# Swaps in a helical minibinder against a HicB-like antitoxin

A tyrosine at the end of a helix was the most distinctive residue of this site on the target, a HicB-like antitoxin of toxin-antitoxin system domain-containing protein from Gammaproteobacteria. All structures and outcomes here were computed predictions, and none was confirmed by experiment.

Target sequence: MKYAVVFTQAEKSTDYQVSVPDLPGCQITEKTIDLGMEEVTKAIQSHLAILAEYGEKIPNAQGLEQHRKNHILANPHTFAHAFWAIVSIDITPYLGKSHKINVTLPELLIAQIDDKVSKSSDYKTRSGFIASACFAELQK

Starting minibinder, 93 residues: SDEILRRLLRLVGEVASLVKSKIEDEEKKKEVSQHKNSAQGIMETIAKEEKDPEKMKKRIRRRFKHFLKELEKLDSGVDYDAYEAEGDRILNS

The predicted pose of the binder on its target:
């Protein structure tokens, strides 16, 4: 999942407020952009873990450009010069307890999945790729 | 209702402020603020999206209880059972 994050600074502060529009209440404050990126990644993981533990739905991510447009329209003073980034999260651990199932897939598709998994840091396993793809399709 | 949610969000803020006043570690204070914001955001989302009032209250109560447990790990000197009871009172009003 690719969650948009937004960095803002209050008028009299050098600190960055970092928030996650798709995860209301997921926000942090840090002194630097580098620390902000590291800490917001942990904050997203913690927020998703809470949602999963209590059976709450994992929100689908809206696009960064749509969020940026909506935020500027709602509060141009704060967001006209805000810094936007994307945090890539493997949400598979937060989709519930894993259950082993047997499936049959076309041989070429399996090979393409395995190739993608071997070349990408976004996916660690075949099962992880399949779960992520299915989740994305179910959100349509 | 909107009033029930507003009172509970205020209670979350009050507990967070109290716990922060007892902590000297700035990193722990930041953790308290993060827990507060996360709890309030999740409660607001549940209230907006859950249409069954009893299911909504159950989900919100569960998150509030978890929030109190998160703070208890950072400071054990607050009477969290009293706040849990107050949260239940608000949700049943």
């Amino acid at each position: 999942m690719k969650y948009a994050v937004v960095f803002t600074q209050a008028e009299k502060s050098t600190d960055y407020q970092v928030s996650v529009p798709d995860l209301p209440g997921c926000q942090i404050t840090e002194k630097t952009i580098d620390l902000g990126m590291e800490e917001v990644t942990k904050a997203i993981q913690s927020h998703l873990a809470i949602l999963a533990e209590y059976g709450e739905k994992i929100p689908n991510a809206q696009g960064l450009e749509q969020h940026r447009k909506n935020h500027i329209l709602a509060n141009p003073h704060t967001f006209a010069h805000a810094f936007w980034a994307i945090v890539s999260i493997d949400i598979t651990p937060y989709l519930g307890k894993s259950h082993k199932i047997n499936v049959t897939l076309p041989e070429l598709l399996i090979a393409q999945i395995d190739d993608k998994v071997s070349k990408s840091s976004d996916y660690k396993t075949r099962s992880g790729f399949i779960a992520s793809a299915c989740f994305a399709e179910l959100q349509k | 209702s909107d009033e029930i949610l507003r009172r509970l969000l205020r209670l979350v803020g009050e507990v967070a402020s109290l716990v922060k006043s007892k902590i000297e570690d700035e990193e722990k204070k930041k953790e308290v603020s993060q827990h507060k914001n996360s709890a309030q955001g999740i409660m607001e989302t549940i209230a907006k999206e859950e249409k069954d009032p009893e299911k909504m209250k159950k989900r919100i109560r569960r998150r509030f209880k978890h929030f109190l447990k998160e703070l208890e790990k950072l400071d054990s000197g607050v009477d969290y059972d009293a706040y849990e009871a107050e949260g239940d009172r608000i949700l049943n009003s």

That tyrosine, target Tyr54, faced binder helix 3, as did its neighbours Ile50 and Glu56. Binder helix 2 lay across the target's loop residue Gly25, a strand running through Gln27 to Glu30, and the helical residues His47 and Leu51. Every swap was made in the binder, and each trial was compared with the working design, the best one up to that point.

## Trial 1: p.Leu8Ile, p.Glu31Lys, p.Arg59Lys

Binder Leu8 in helix 1 and Glu31 in helix 2 had no lasting target contact, while Arg59 in helix 3 formed a salt bridge with target Glu56. The variant was a better predicted binder and became the working design.

Lys59 kept the bridge and hydrogen-bonded to the backbone of target Tyr54, as binder Arg63 now did. Binder Arg62 lost its polar contacts, and Lys30 switched from target Glu30 to Asp15. Although Ile8 and Lys31 stayed off the interface, no single swap could be credited.

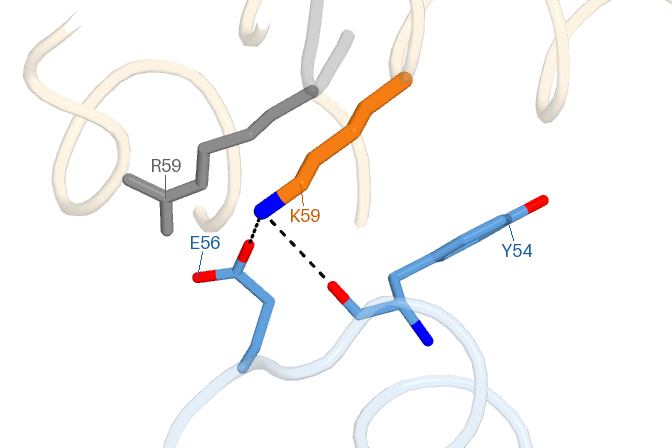
Close-up of p.Arg59Lys, with the old side chain gray, the new one orange, and target Tyr54 and Glu56 blue. Throughout, dashed lines are the polar contacts of just the one model drawn; the discussion ignores those that don't recur across predictions.

## Trial 2: p.Lys30Tyr, p.Gln34Phe, p.Arg62Phe

In binder helix 2, Lys30 had paired with target Asp15 and Gln34 had rested on target Ile28; in helix 3, Arg62 had leaned on target Tyr54. Predicted binding was far weaker. The binder could not be placed reliably, perhaps because rigid rings fitted poorly where flexible polar chains had been.

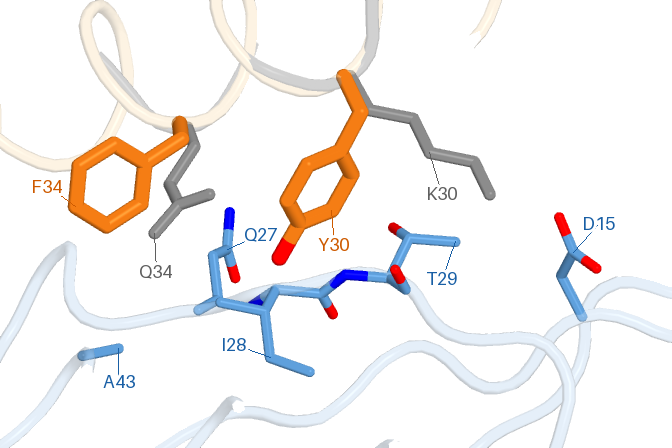
Swaps p.Lys30Tyr and p.Gln34Phe, laid onto the earlier design's pose, with target Asp15, Gln27, Ile28 and Thr29.

## Trial 3: p.Arg62Phe, p.Arg63Met

Both helix 3 arginines had lain against target Tyr54, with Arg63 also bonding to its backbone. The modelled interface deteriorated. Phe62 and Met63 still touched the tyrosine, and Met63 reached target Ile50, but the backbone bonds from binder positions 59 and 63 disappeared. Added nonpolar contact apparently failed to compensate here.

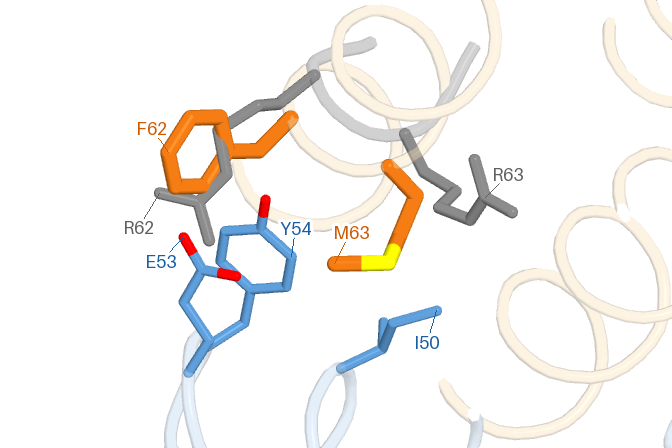
Swaps p.Arg62Phe and p.Arg63Met beside target Ile50, Glu53 and Tyr54.

## Trial 4: p.Ser38Arg, p.Lys57Arg

Binder Ser38 in helix 2 had shared a backbone-to-backbone hydrogen bond with target Gly25, whereas Lys57 in helix 3 had no regular partner. Predicted binding was about the same, and the working design stayed. Arg38 kept the bond and reached target Ile50, with no evident net benefit; Arg57 remained unengaged.

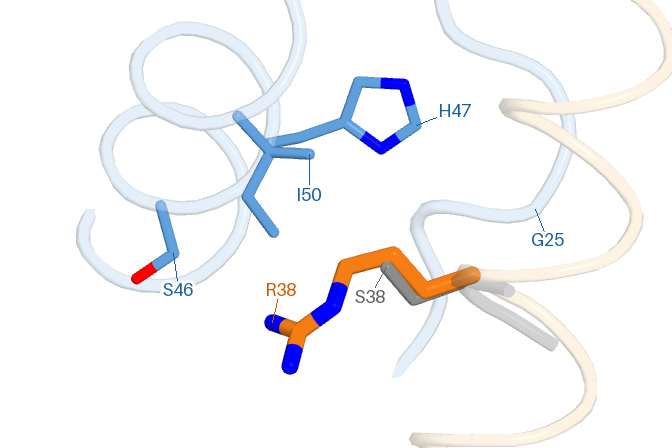
The p.Ser38Arg swap with target Gly25, Ser46, His47 and Ile50.

## Trial 5: p.Ser38Arg, p.Arg62Lys

Binder Ser38, bonded to target Gly25, was replaced again, this time along with Arg62, which had flanked target Tyr54. The pair was computed to be roughly neutral and was not kept. Both contacts survived, and Lys62 added a salt bridge to target Glu53. Exposed bridges often yield little because water competes for the charges, which may have applied here.

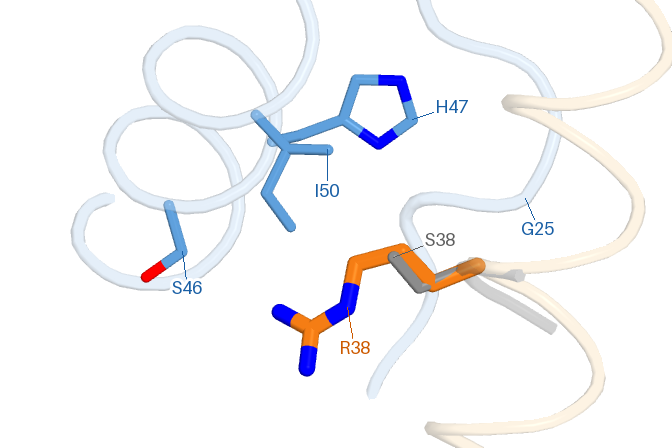
Target Gly25, Ser46, His47 and Ile50 around p.Ser38Arg.

## Trial 6: p.Gln34Met, p.Lys59Arg

Binder Gln34 had sat against target Ile28, and Lys59 had engaged target Glu56 and the Tyr54 backbone. The swaps were predicted to destabilize the complex. Met34 only grazed target Gln27, Arg59 held just the salt bridge, and binder Arg63 left the tyrosine. Looser contact at either the strand or the tyrosine could have been responsible.

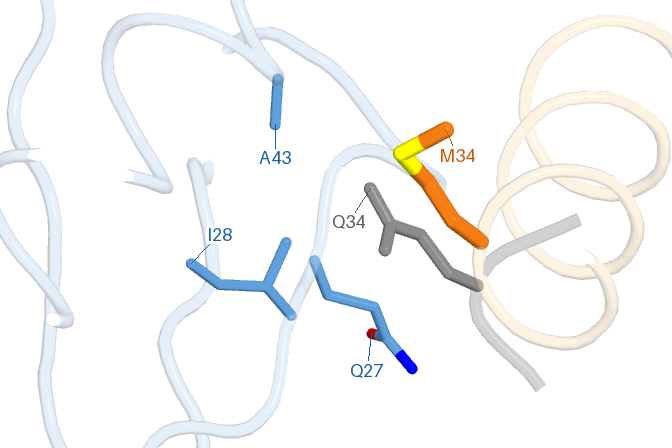
The p.Gln34Met swap near target Gln27, Ile28 and Ala43.

## Trial 7: p.Lys30Tyr, p.Ile42Phe, p.Arg62Asn

Binder Ile42 in helix 2 had nestled among target His47, Ile50 and Tyr54, while binder Lys30 and Arg62 had met target Asp15 and Tyr54, respectively. This was a far poorer predicted binder, with no dependable bound arrangement. Phenylalanine may have crowded the target helix, though the lost charges offered another explanation.

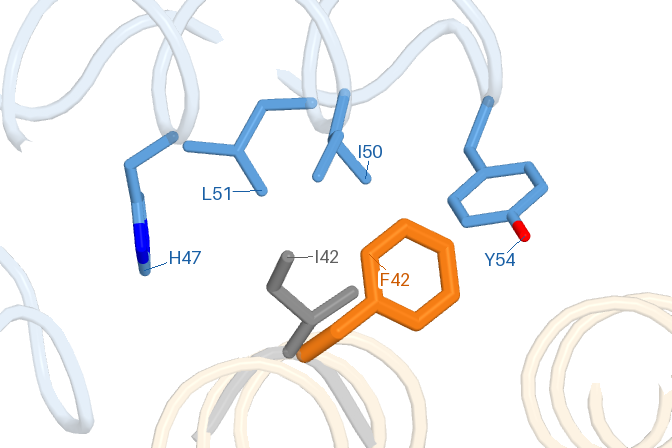
The p.Ile42Phe swap, laid onto the earlier design's pose, with target His47, Ile50, Leu51 and Tyr54.

## Trial 8: p.Ser38Gln, p.Lys59His, p.Arg62Leu

Binder Ser38 had bonded to target Gly25, Lys59 to target Glu56 and Tyr54, and Arg62 had rested on that tyrosine. The combination was computed to be unfavorable. Gln38 added contacts with target Ser46 and Ile50, and Leu62 stayed on the tyrosine, but His59 offered only a hydrogen bond to Glu56. Losing the salt bridge plausibly outweighed the gains, since histidine is mostly uncharged.

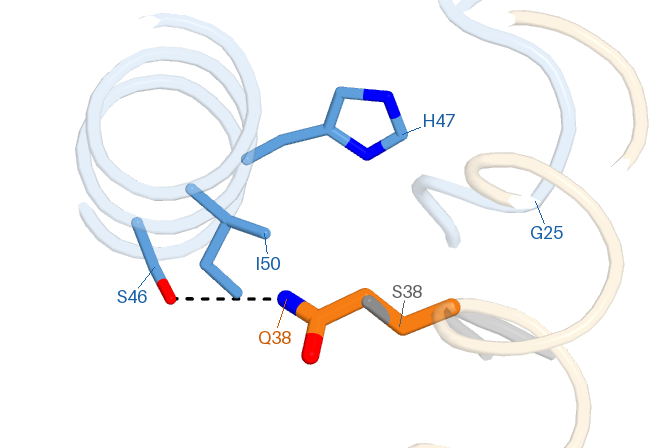
The p.Ser38Gln swap beside target Gly25, Ser46, His47 and Ile50.

## Trial 9: p.Ser38Arg, p.Lys59Arg

Arginines replaced binder Ser38, the partner of target Gly25, and Lys59, the partner of target Glu56 and Tyr54. Predicted binding was far stronger, and this became the working design.

The binder shifted. Arg38 retained the backbone bond and lay along target His47 and Ile50, while Arg59 bridged to Glu56. Binder Arg62 took over from Arg63 in bonding to the tyrosine's backbone, and binder His66 settled against target Ile50 and Tyr54. Neither swap had brought a gain in its earlier pairings, suggesting that the arginines supported the new position together.

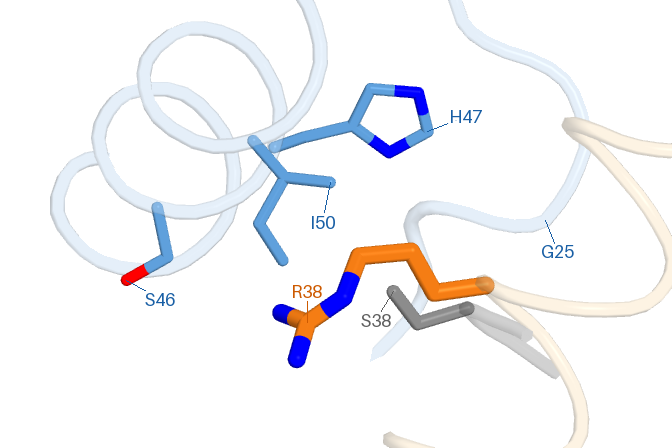
Close-up of p.Ser38Arg with target Gly25, Ser46, His47 and Ile50.

## Trial 10: p.Asn37Asp, p.Arg62Glu

Binder Asn37 in helix 2 had touched target Gly25 and Gln27, while Arg62 had engaged target Tyr54 and paired with Glu56. The result was a poorer predicted binder. Asp37 gained a hydrogen bond to Gln27, but Glu62 only rested against the tyrosine, without either polar link. Its negative charge was probably unwelcome near target Glu53 and Glu56.

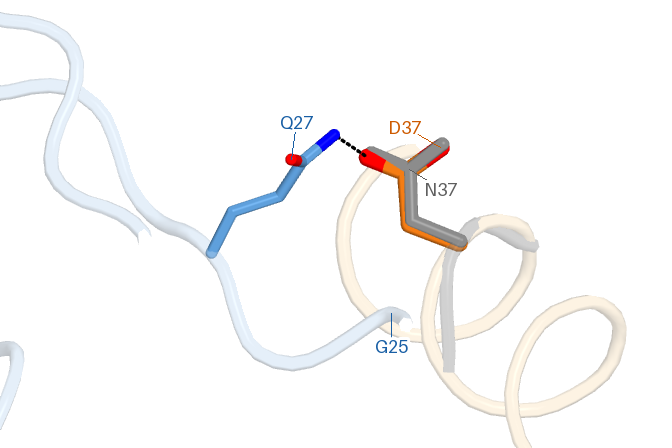
The p.Asn37Asp swap with target Gly25 and Gln27.

## Trial 11: p.Arg38Asp, p.Arg62Lys, p.Leu71Val

Binder Arg38 had spanned target Gly25, His47 and Ile50, and Arg62 had held target Tyr54 and Glu56; Leu71 in binder helix 3 had no persistent contact. The swaps were predicted to destabilize the complex greatly, and no trustworthy placement emerged. Short, acidic Asp38 was the likeliest cause, as Lys62 had been tolerated in trial 5, but Val71 could not be cleared.

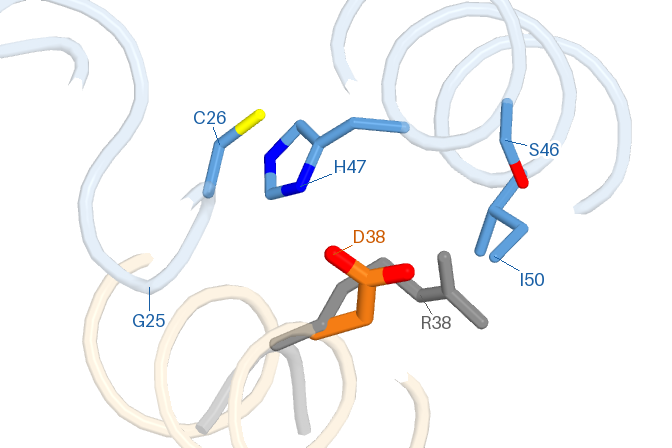
The p.Arg38Asp swap with target Gly25, Cys26, Ser46, His47 and Ile50.

## Trial 12: p.Arg38Thr, p.Arg59Lys

Binder Arg38 had covered target His47 and Ile50 and bonded to Gly25, while Arg59 had paired with target Glu56. The modelled interface deteriorated sharply. In a shifted pose, Thr38 contacted target His47, Ile50 and Leu51 but lost Gly25, and Lys59 found no stable partner. The shorter side chain at 38 may have drawn the binder away from both anchors.

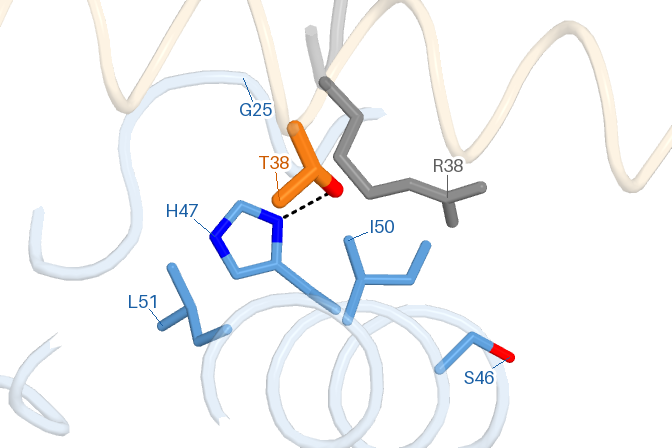
The p.Arg38Thr swap among target Gly25, His47, Ile50 and Leu51.

## Trial 13: p.Arg38Leu, p.Arg59Lys

Leucine took the place of binder Arg38 at target Gly25, His47 and Ile50, and lysine again replaced Arg59 opposite target Glu56. Predicted binding was much weaker. Leu38 preserved the nonpolar contacts and Lys59 the salt bridge, but the Gly25 bond vanished, as did binder Arg62's bond to target Tyr54. Hydrophobic contact alone seemed insufficient at 38, although the lysine may have shared the blame.

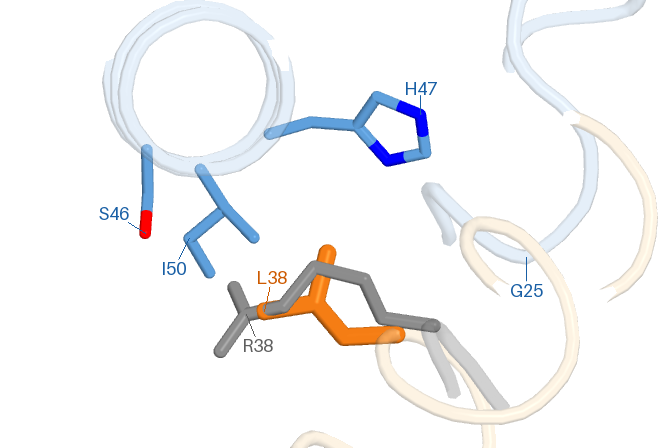
Target Gly25, Ser46, His47 and Ile50 around p.Arg38Leu.

## Trial 14: p.Arg38Lys, p.Glu70Asp

Binder Arg38 had stretched over target His47 and Ile50, while Glu70 in helix 3 had only brushed that isoleucine. These swaps were computed to be highly unfavorable, leaving the binder's position uncertain. Both preserved charge, hinting that arginine's flat guanidinium group mattered, though aspartate could also have weakened helix 3.

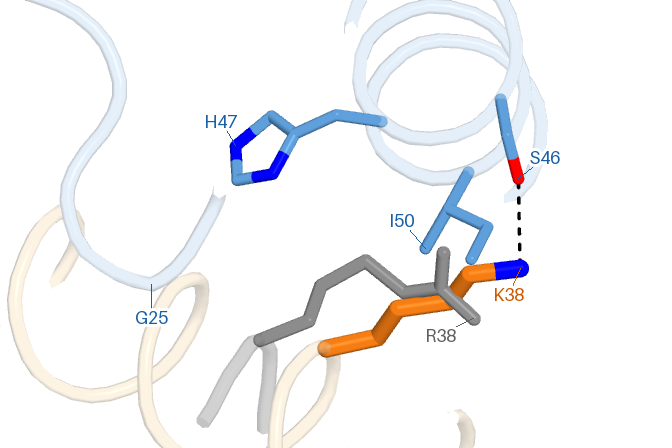
The p.Arg38Lys swap near target Gly25, Ser46, His47 and Ile50.

## Trial 15: p.Lys30Thr, p.Arg59Met

In this working design, binder Lys30 had paired with target Glu30 and bonded to the Thr29 backbone, while binder Arg59 had bridged to target Glu56. A much poorer predicted binder resulted, with no reliable docking. Removing salt bridges at both ends of the interface was a plausible cause.

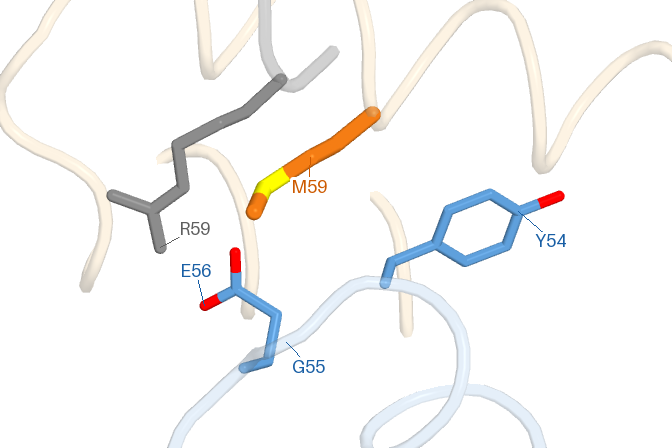
The p.Arg59Met swap with target Tyr54, Gly55 and Glu56.

## Trial 16: p.Arg10Lys, p.Arg38Asp, p.Lys73Glu

Binder Arg10 in helix 1 and Lys73 in helix 3 had lacked consistent partners, whereas Arg38 had touched target Gly25, His47 and Ile50. Predicted binding weakened greatly, and the bound geometry was unresolved. As in trial 11, suspicion fell on Asp38, here the only swap at the interface.

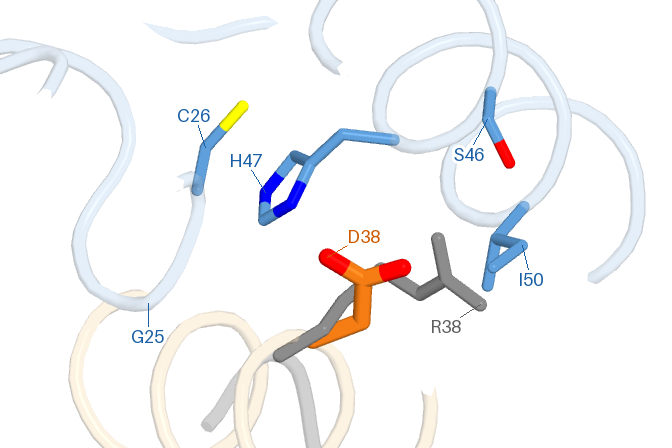
Close-up of p.Arg38Asp beside target Gly25, Cys26, Ser46, His47 and Ile50.

## Trial 17: p.Arg38Leu, p.Gly41Val, p.Ile42Ala

Along binder helix 2, Arg38 had met target Gly25, His47 and Ile50, Gly41 had skimmed target Pro24 and Gly25, and Ile42 had pressed against target His47 and Leu51. The trio was predicted to destabilize the complex severely. No credible pose remained to explain why, but beyond the loss of arginine, valine may have crowded the loop while alanine left a gap.

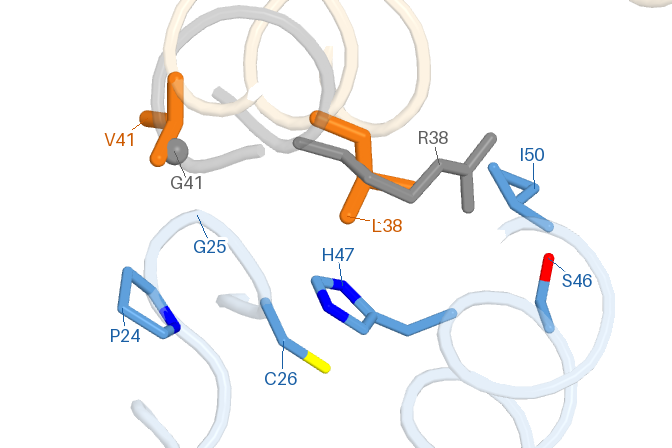
Swaps p.Arg38Leu and p.Gly41Val with target Pro24, Gly25, His47 and Ile50.

## Trial 18: p.Arg62Lys, p.Arg63Ile

Binder Arg62 had lain against target Tyr54, bonded to its backbone and paired with Glu56; binder Arg63 had touched target Ile50. The modelled interface improved, and both swaps were kept.

Lys62 gave up the polar links, but it and Ile63 both rested on the tyrosine, to which binder His66 gained a hydrogen bond. A snugger fit around the ring may have explained the gain, though neither swap was tested alone.

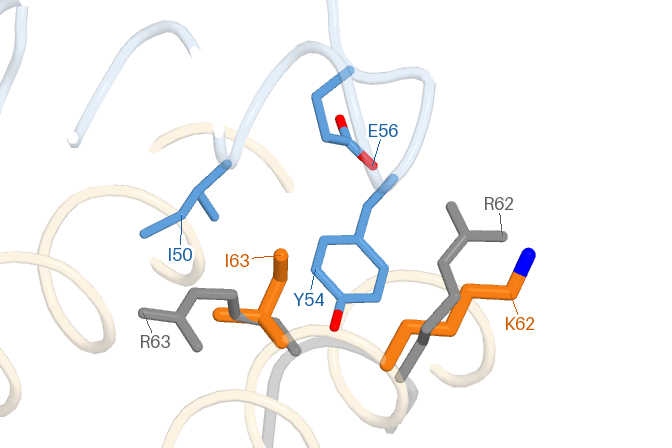
Swaps p.Arg62Lys and p.Arg63Ile beside target Ile50, Tyr54 and Glu56.

## The design with p.Leu8Ile, p.Glu31Lys, p.Ser38Arg, p.Arg62Lys and p.Arg63Ile

Trial 18 gave the best design overall, a far better predicted binder than the start, with a confidently modelled interface. It descended through trials 1 and 9, during which binder position 59 went to lysine and back to arginine.

Final sequence: SDEILRRILRLVGEVASLVKSKIEDEEKKKKVSQHKNRAQGIMETIAKEEKDPEKMKKRIRKIFKHFLKELEKLDSGVDYDAYEAEGDRILNS

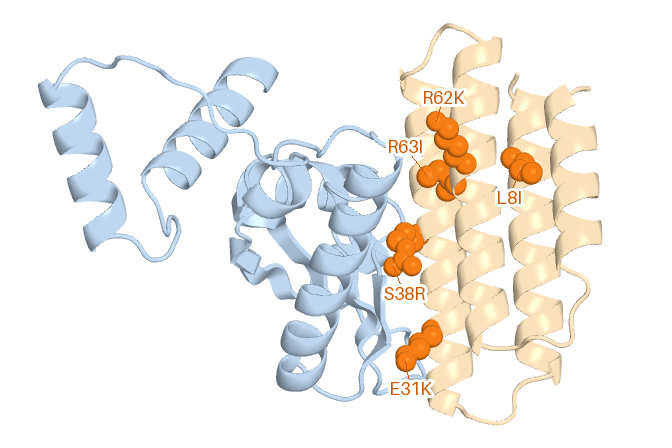
The whole final complex, with the target pale blue, the binder pale orange and side chains that differ from the start as orange spheres.

## What the predictions favored

On binder helix 2, the predictions favored arginine at 38, its backbone bonded to target Gly25 and its long side chain against target His47 and Ile50. Its benefit appeared only alongside binder Arg59, which paired with target Glu56. Polar Gln34 and Asn37 covered the target's strand, and aliphatic Ile42 met target His47 and Leu51. On binder helix 3, the preferred setting for target Tyr54 combined a flexible cation at 62, a branched hydrophobe at 63 and a hydrogen-bonding histidine at 66.

The predictions disfavored variants that replaced binder Arg38, even with lysine, removed the positive charge at 30 or 59, put an acid at 62, or introduced large aromatic rings at 30, 34, 42 or 62. Because every trial combined swaps, these preferences were better supported as combinations than as rules for single positions.